The binder in this run was modelled against a surface of mixed character: a short helix, a few neighbouring strands and the loops around them, with leucines and prolines scattered among polar side chains. That surface belongs to an MmyB-like transcription regulator ligand binding domain-containing protein from Microbacterium.

Target: MGASSSDDVLPQTALDLIEALDQPAFLEDAGLTVLAANAAARDLNPRLRPGRNQLRDLYLDPQERAMHPDWEGVAACMTAGLRYAMGAGDDARLHALAAELSGASATFRRIWARHDVRAQRGAVVRLTHAERGEQIFTREQLHPNGTDGLALVIYSPRASSVGTTAAMRQTGGAPSVSVRAVVRNP

The starting design, an 89-residue minibinder, had no reliable pose on it.

Starting binder: MDEDEEEEDRWDKIILEFLEDLLDYLLQQYRRFLEDIANDGGSDDPSDEGDEARRRFRRIFRLLRSFFERVERRLRRRRDRRRRRRRRR

Here is the predicted structure of the unmutated complex.
């Protein structure tokens, strides 16, 4: 009987909630490590599995890097977000992550040295999916009060790169059916 | 056991906070959807996109209702167990 299996105790209702969402969704801890991911999230990115860290994968996993056409921009944004989170609280997990990446990635050291600080606010993420092509999402994070920094991450689809042109036939304010990084707002 | 009940209470509070945040998020998305319809000015084929989006929001709201009901049932069961223990004294 494994004593550490209780470390992964998420209540079934939380797992069921994530699986019920149509959008890619997953839970992460304060250290940015995935605790659980629904089927849509796993289909979008197979590396979204318990134990995987998204910032570590971004810098150190070539398959994760290849998903991001603007990898440098995403890396700079998420790294600035890490620095913002470290300034907002004293979470040893975030400091350990920054130290690990500093030791493992010259690119992380270069970007980290910029000292950019940026609050994360529904960042737009452009991804290249092997089967579906380019997809654009808004990455939303929900942080319930009274937790140890748990977050529910939801990728809300904004792109219709699959197909149907909804050609702008009638509205001057809606230039395209596809949702891109710049469609609504920053 | 009291430890188990405290952990269940903790997780129920966390789940309720997730449900509240998720409901707020979905309402914001639905409001944006309605604003897009209002600003579109009557597109030549609004029924396809509008119907799909409306079905999606209805499905999601039904799912949220079921999750709130599941949490409510757990809280009621725990309350009833505590009441039975007090009456035995």
């Amino acid at each position: 009987m494994g004593a550490s299996s209780s470390d992964d105790v998420l209540p079934q209702t939380a797992l069921d909630l994530i699986e019920a969402l149509d959008q890619p969704a997953f839970l992460e801890d304060a250290g940015l490590t995935v605790l659980a991911a629904n089927a849509a999230a796993r289909d979008l990115n197979p590396r979204l599995r318990p134990g995987r860290n998204q910032l570590r994968d971004l810098y150190l996993d070539p398959q994760e890097r290849a998903m991001h056409p603007d990898w440098e921009g995403v890396a700079a944004c998420m790294t600035a977000g890490l620095r913002y989170a470290m300034g907002a609280g004293d979470d040893a997990r975030l400091h350990a992550l920054a130290a690990e990446l500093s030791g493992a990635s010259a690119t992380f050291r270069r970007i980290w040295a910029r000292h950019d600080v940026r609050a994360q606010r529904g960042a737009v993420v452009r991804l290249t999916h092997a089967e579906r092509g380019e997809q654009i999402f808004t990455r939303e994070q929900l942080h319930p009060n009274g937790t140890d920094g748990l977050a529910l991450v939801i990728y809300s689809p904004r792109a219709s790169s699959v197909g149907t042109t909804a050609a702008m036939r009638q509205t001057g304010g809606a230039p395209s059916v596809s949702v891109r990084a710049v469609v609504r707002n920053p | 056991m009291d430890e188990d009940e405290e952990e269940e209470d903790r997780w129920d509070k966390i789940i309720l906070e997730f449900l509240e945040d998720l409901l707020d998020y979905l309402l914001q998305q639905y409001r944006r959807f309605l604003e897009d319809i209002a600003n579109d000015g009557g597109s030549d084929d609004p029924s396809d996109e509008g119907d799909e989006a409306r079905r999606r929001f209805r499905r999601i709201f039904r799912l949220l209702r079921s999750f709130f009901e599941r949490v409510e049932r757990r809280l009621r069961r725990r309350r009833d167990r505590r009441r039975r223990r007090r009456r035995r004294r």

All structures and binding changes here were computed, not measured in the lab. In each round, a script made one edit to the parent, the best design so far.

## Round 1: E7W

Binder E7, in the first helix, had no contacts that could be assigned. Tryptophan there brought a predicted gain and became part of the parent. W7 rested against target P11, probably because a broad aromatic face suits a proline ring better than a carboxylate does.

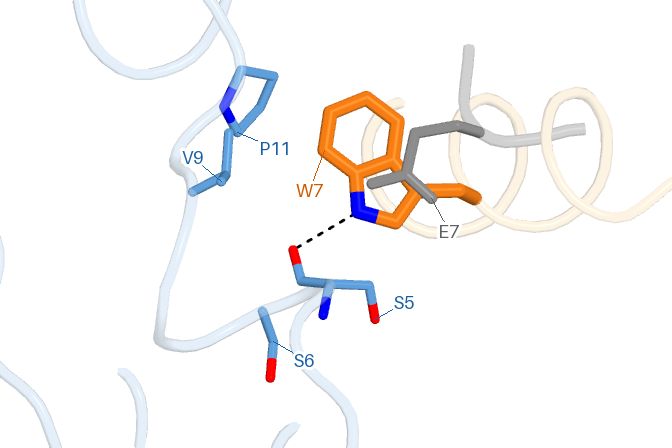
E7W beside target V9 and P11, with the old side chain gray, the new one orange and target residues blue. Only one of the repeated predictions is pictured each time, with dashes for its possible hydrogen bonds; only those that persist from model to model count as bonds in the text.

## Round 2: F67G

In the binder's second helix, F67 lay against target T13, D16 and L17. With glycine, predicted affinity fell sharply and no reliable pose remained. Glycine offers no side chain for packing and may also have loosened the helix.

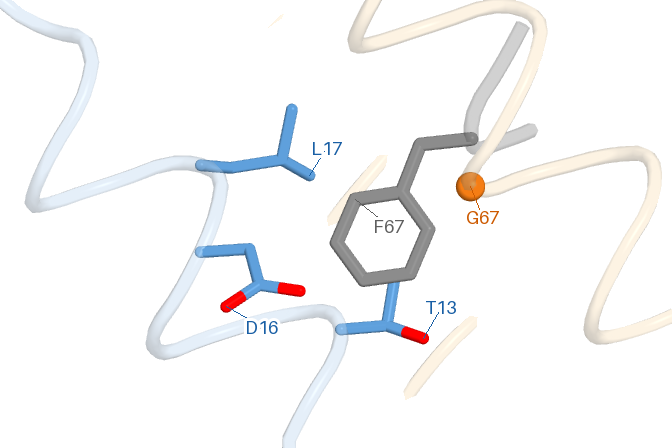
F67G with target T13, D16 and L17.

## Round 3: E17Q

Binder E17 touched the target's loop at P144. The edit was predicted to boost binding and was kept. Q17 reached both P144 and N145, perhaps because a neutral amide sits more easily against this loop than a charge. The pose shifted too: binder L63 met target A20, while binder F18 left target L17 and A151.

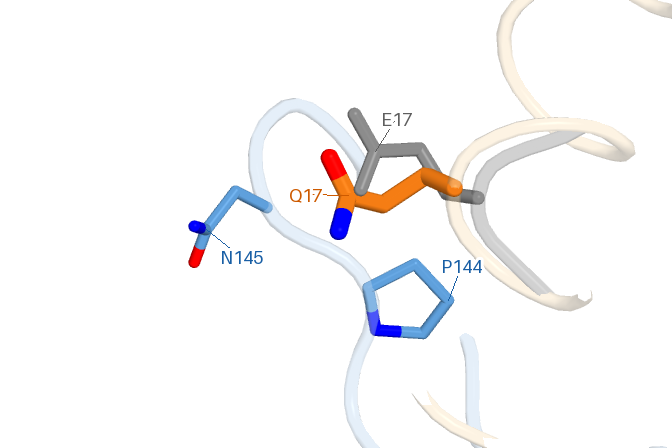
E17Q with target P144 and N145.

## Round 4: R74V

R74, in the binder's second helix, hydrogen-bonded to target T13. Valine produced a large predicted loss and left the placement uncertain. Its short side chain cannot make that bond, which may account for part of the loss.

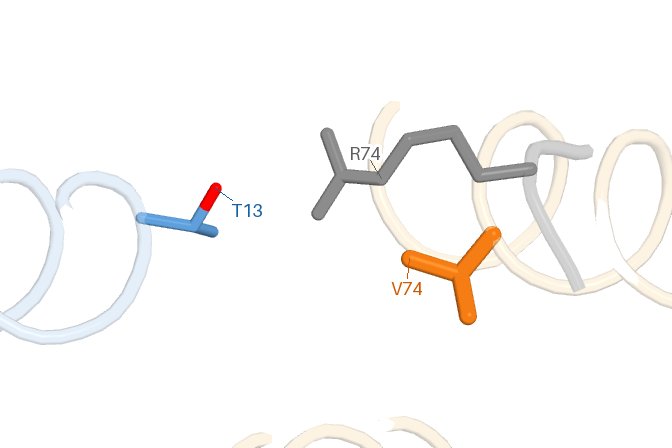
R74V with target T13.

## Round 5: I15L

Binder I15 packed against T13 and A14 on the target's helix. Though leucine is its isomer, predicted affinity fell steeply, and the model could not settle on a pose. The branching of the side chain seemed to matter here as well as its hydrophobicity.

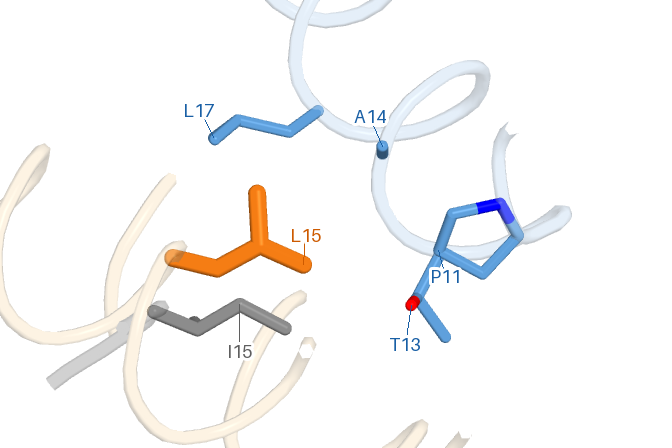
I15L with target P11, T13, A14 and L17.

## Round 6: R32E

R32, in the binder's first helix, had no consistent target contact. Reversing its charge was predicted to diminish binding. E32 found no partner either, and as the binder moved, its F67 lost target D16 and L17. The contacts did not reveal why it moved.

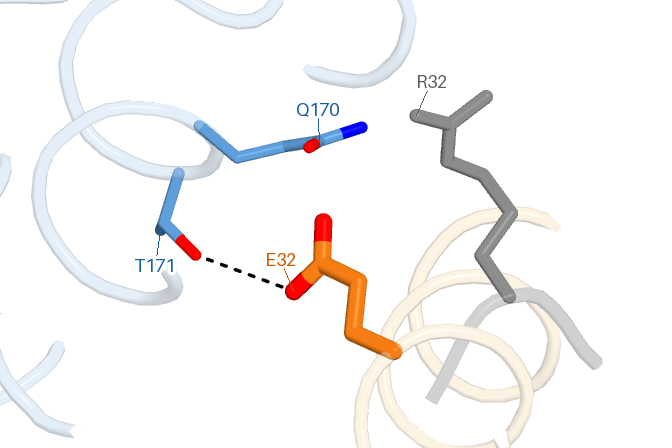
R32E near target Q170 and T171.

## Round 7: F67K

This edit put lysine in place of the binder ring covering target T13, D16 and L17. The predicted loss was large, with no dependable pose. Lysine could in principle pair with D16, but together with glycine it suggested that this spot needs nonpolar bulk.

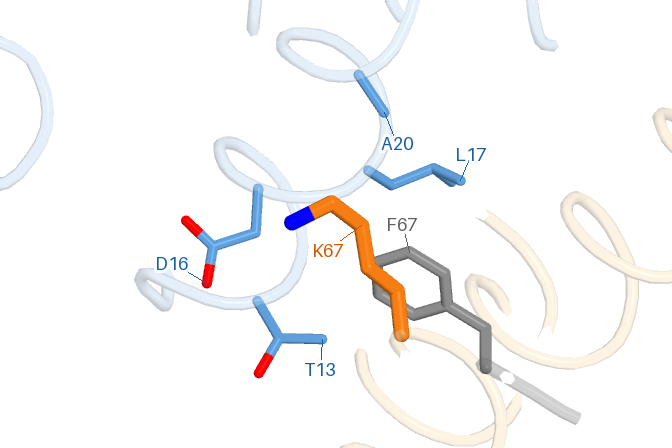
F67K with target T13, D16, L17 and A20.

## Round 8: R56Q

R56, in the binder's second helix, made no lasting contact with the target. Predicted affinity fell with glutamine. Q56 also lacked a partner, and in the altered pose binder F67 slipped off target T13. The arginine's charge may have helped from a distance.

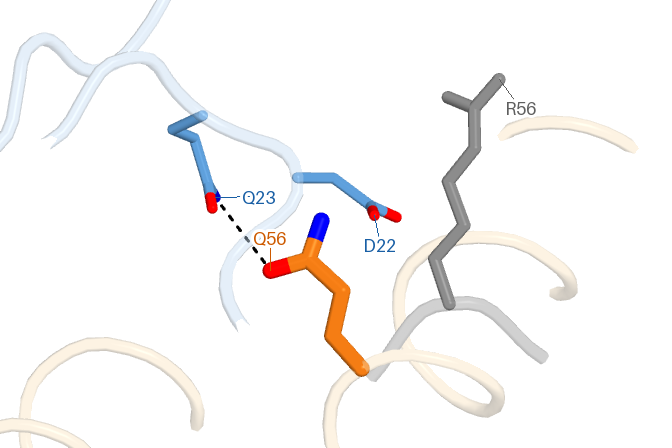
R56Q near target D22 and Q23.

## Round 9: Q29V

Q29, in the binder's first helix, had no regular partner on the target. Valine gave a predicted loss. It made no steady contact itself, while binder L22 came off target L152 and binder L63 off target A20. Valine's poor fit to helices may have contributed.

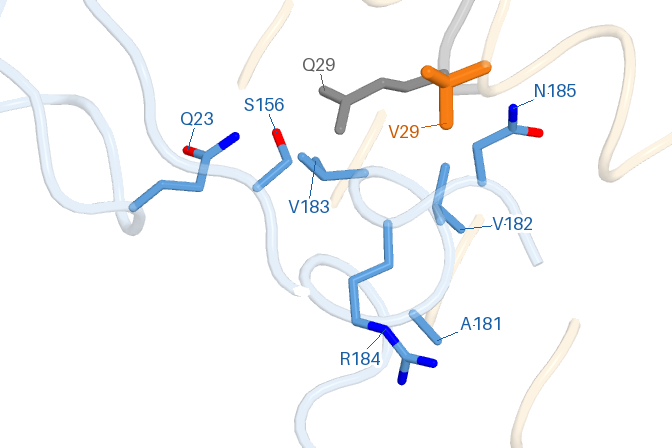
Q29V with target Q23, S156 and residues A181 to N185.

## Round 10: F18Y

Binder F18 sat among target L27, P144, L150 and L152. Adding a hydroxyl was predicted to diminish binding severely, and the pose became unreliable. Such a nonpolar pocket probably had neither room nor a hydrogen-bond partner for it.

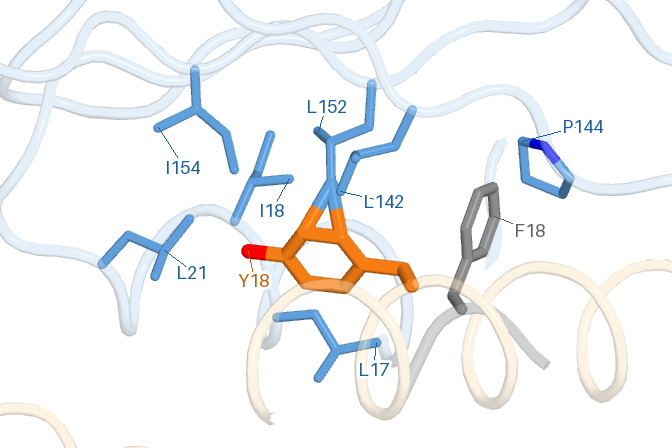
F18Y among target L17, L21, L142, P144, L152 and I154.

## Round 11: R56D

Binder R56, still without a steady target contact, now became aspartate. Predicted affinity fell a long way. D56 gained no partner, and binder Y25 lost target I154 as the pose changed. Removing the charge had hurt and reversing it hurt more, consistent with a preference for positive charge, possibly owing to target D22.

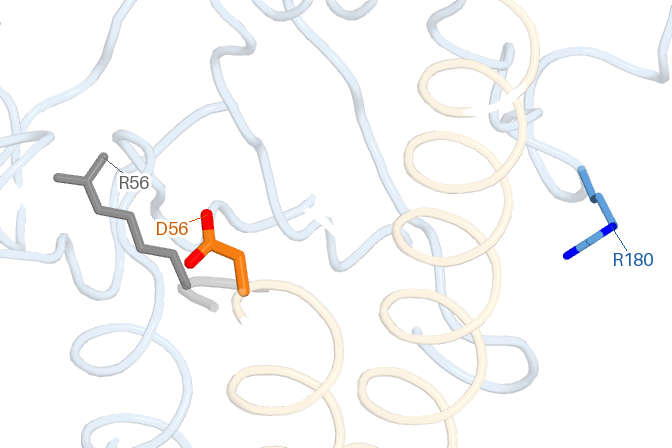
R56D near target R180.

## Round 12: L19M

L19, in the binder's first helix, leaned on target L17. Methionine led to a predicted loss. M19 kept that contact, but the binder shifted, its L63 leaving target A20 and its F67 leaving target D16 and L17. A new salt bridge from binder R56 to target D22 apparently did not compensate. The more flexible side chain may have supported the neighbouring packing less well.

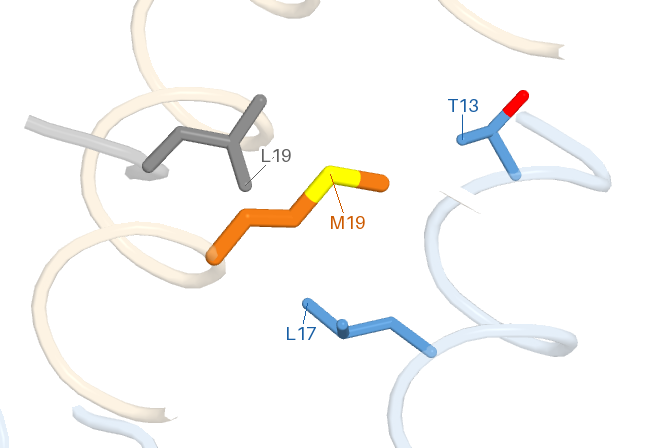
L19M with target T13 and L17.

## Round 13: R74P

Proline replaced the binder arginine that hydrogen-bonded to target T13. It was predicted to diminish binding. P74 had no stable target contact, and binder F67 drifted from target T13 and D16. Both replacements at 74 gave up the hydrogen bond, a plausible shared cause, though the contacts did not explain why helix-breaking proline cost less than valine.

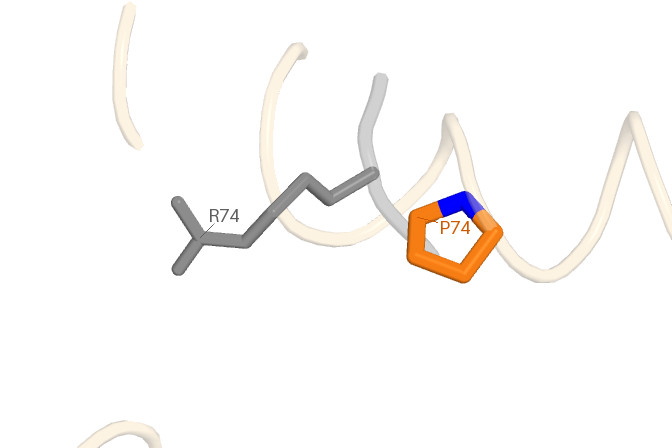
R74P, with no target residue close enough to be drawn.

## Round 14: L63R

L63, in the binder's second helix, rested on target A20. With arginine, predicted affinity rose, and this design became the parent. R63 still packed on A20, but also hydrogen-bonded to its backbone and formed a salt bridge with target D22. Arginine likely suited this spot because its hydrocarbon stem preserves packing while its charged tip reaches polar partners.

The pose adjusted as well. Binder W11 traded target L10 for T147, binder D12 hydrogen-bonded to target T13, and binder I15 reached target L17. Binder Q17 lost target P144 and N145.

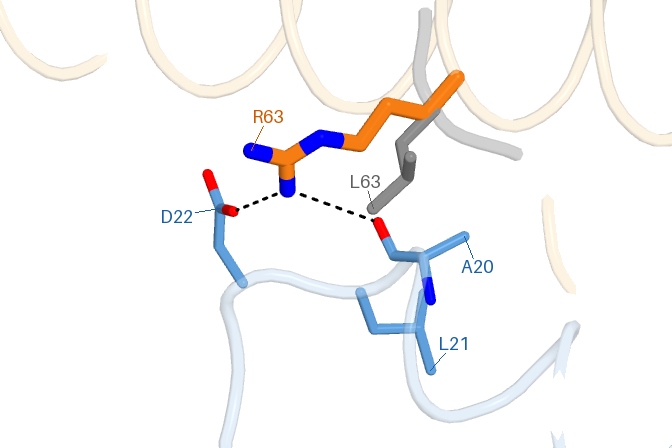
L63R with target A20, L21 and D22.

## Round 15: D12L

In the new parent, binder D12 hydrogen-bonded to target T13. Leucine caused a large predicted loss. L12 still touched T13, but binder W11 left target T147 and binder F18 lost target H143. Packing alone seemed a poor substitute for a polar bond that may have held the helix in register.

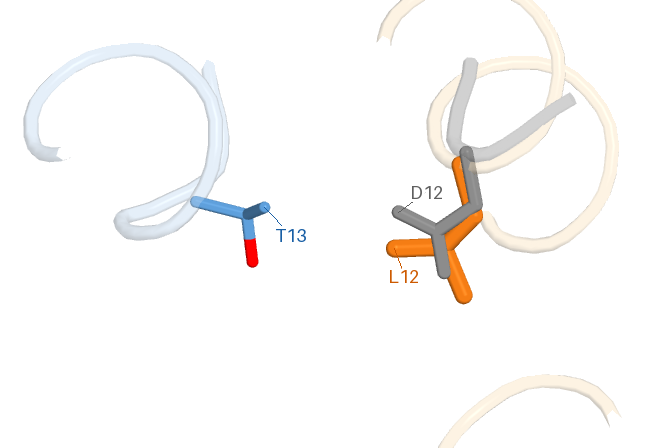
D12L with target T13.

## Round 16: D51Q

D51, in the binder's second helix, had no persistent target contact. Predicted affinity fell on changing it to glutamine. Q51 made no steady contact either, yet the pose moved and the bond between binder D12 and target T13 disappeared. The contacts gave no direct explanation.

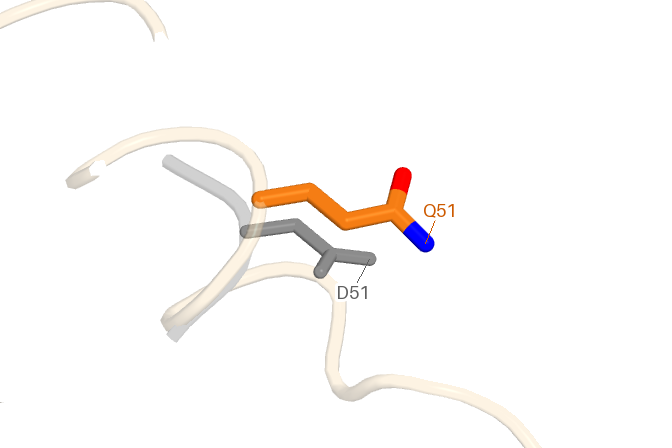
D51Q, with no target residue near enough to show.

## Round 17: I15E

Binder I15 now lay across target T13, A14 and L17. Glutamate was predicted to diminish binding greatly, leaving no trustworthy pose. Burying a charge there was probably costly, and since leucine had also fared badly, the site appeared selective for both shape and nonpolar character.

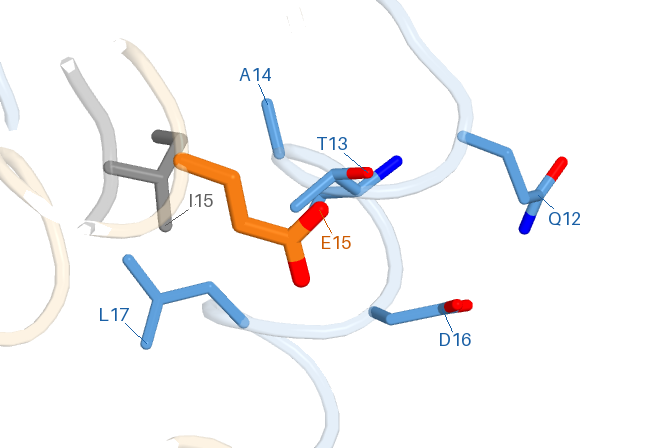
I15E with target T13, A14, D16 and L17.

## The best design

The best design carried E7W+E17Q+L63R. It showed a large predicted gain over the start and had a confidently modelled interface.

Final binder: MDEDEEWEDRWDKIILQFLEDLLDYLLQQYRRFLEDIANDGGSDDPSDEGDEARRRFRRIFRRLRSFFERVERRLRRRRDRRRRRRRRR

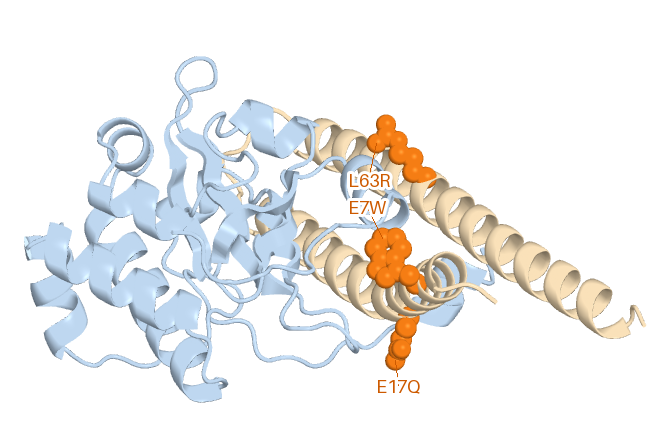
The final complex, with the target pale blue, the binder pale orange and side chains that differ from the start as orange spheres.

## What this target wants

The predictions favored closely fitted nonpolar side chains at the centre of the interface. Binder I15 and F67 covered the target's helix around T13 and L17, while binder F18 lay against target L17, L142, P144 and L152. Leucine outperformed methionine at binder position 19, and tryptophan at 7 added packing on target V9, L10 and P11.

Around that centre, they favored specific polar partners: binder D12 and R74 for target T13, and arginine at binder position 63 for target D22 and the backbone of A20. Glutamine was preferred to glutamate at binder position 17, although its loop contacts did not survive into the final pose. Binder Y25, F33 and D36 extended the interface over the target's strands and the loop around R158, but were never varied.

The predictions argued against putting charge at binder positions 15 or 67, stripping the ring from 67, adding a hydroxyl at 18, or removing the positive charge at 56. Even conservative swaps in the centre were costly. Residues without a steady contact were not free to change either: edits at binder positions 29, 32, 51 and 56 all shifted the pose and lowered predicted affinity.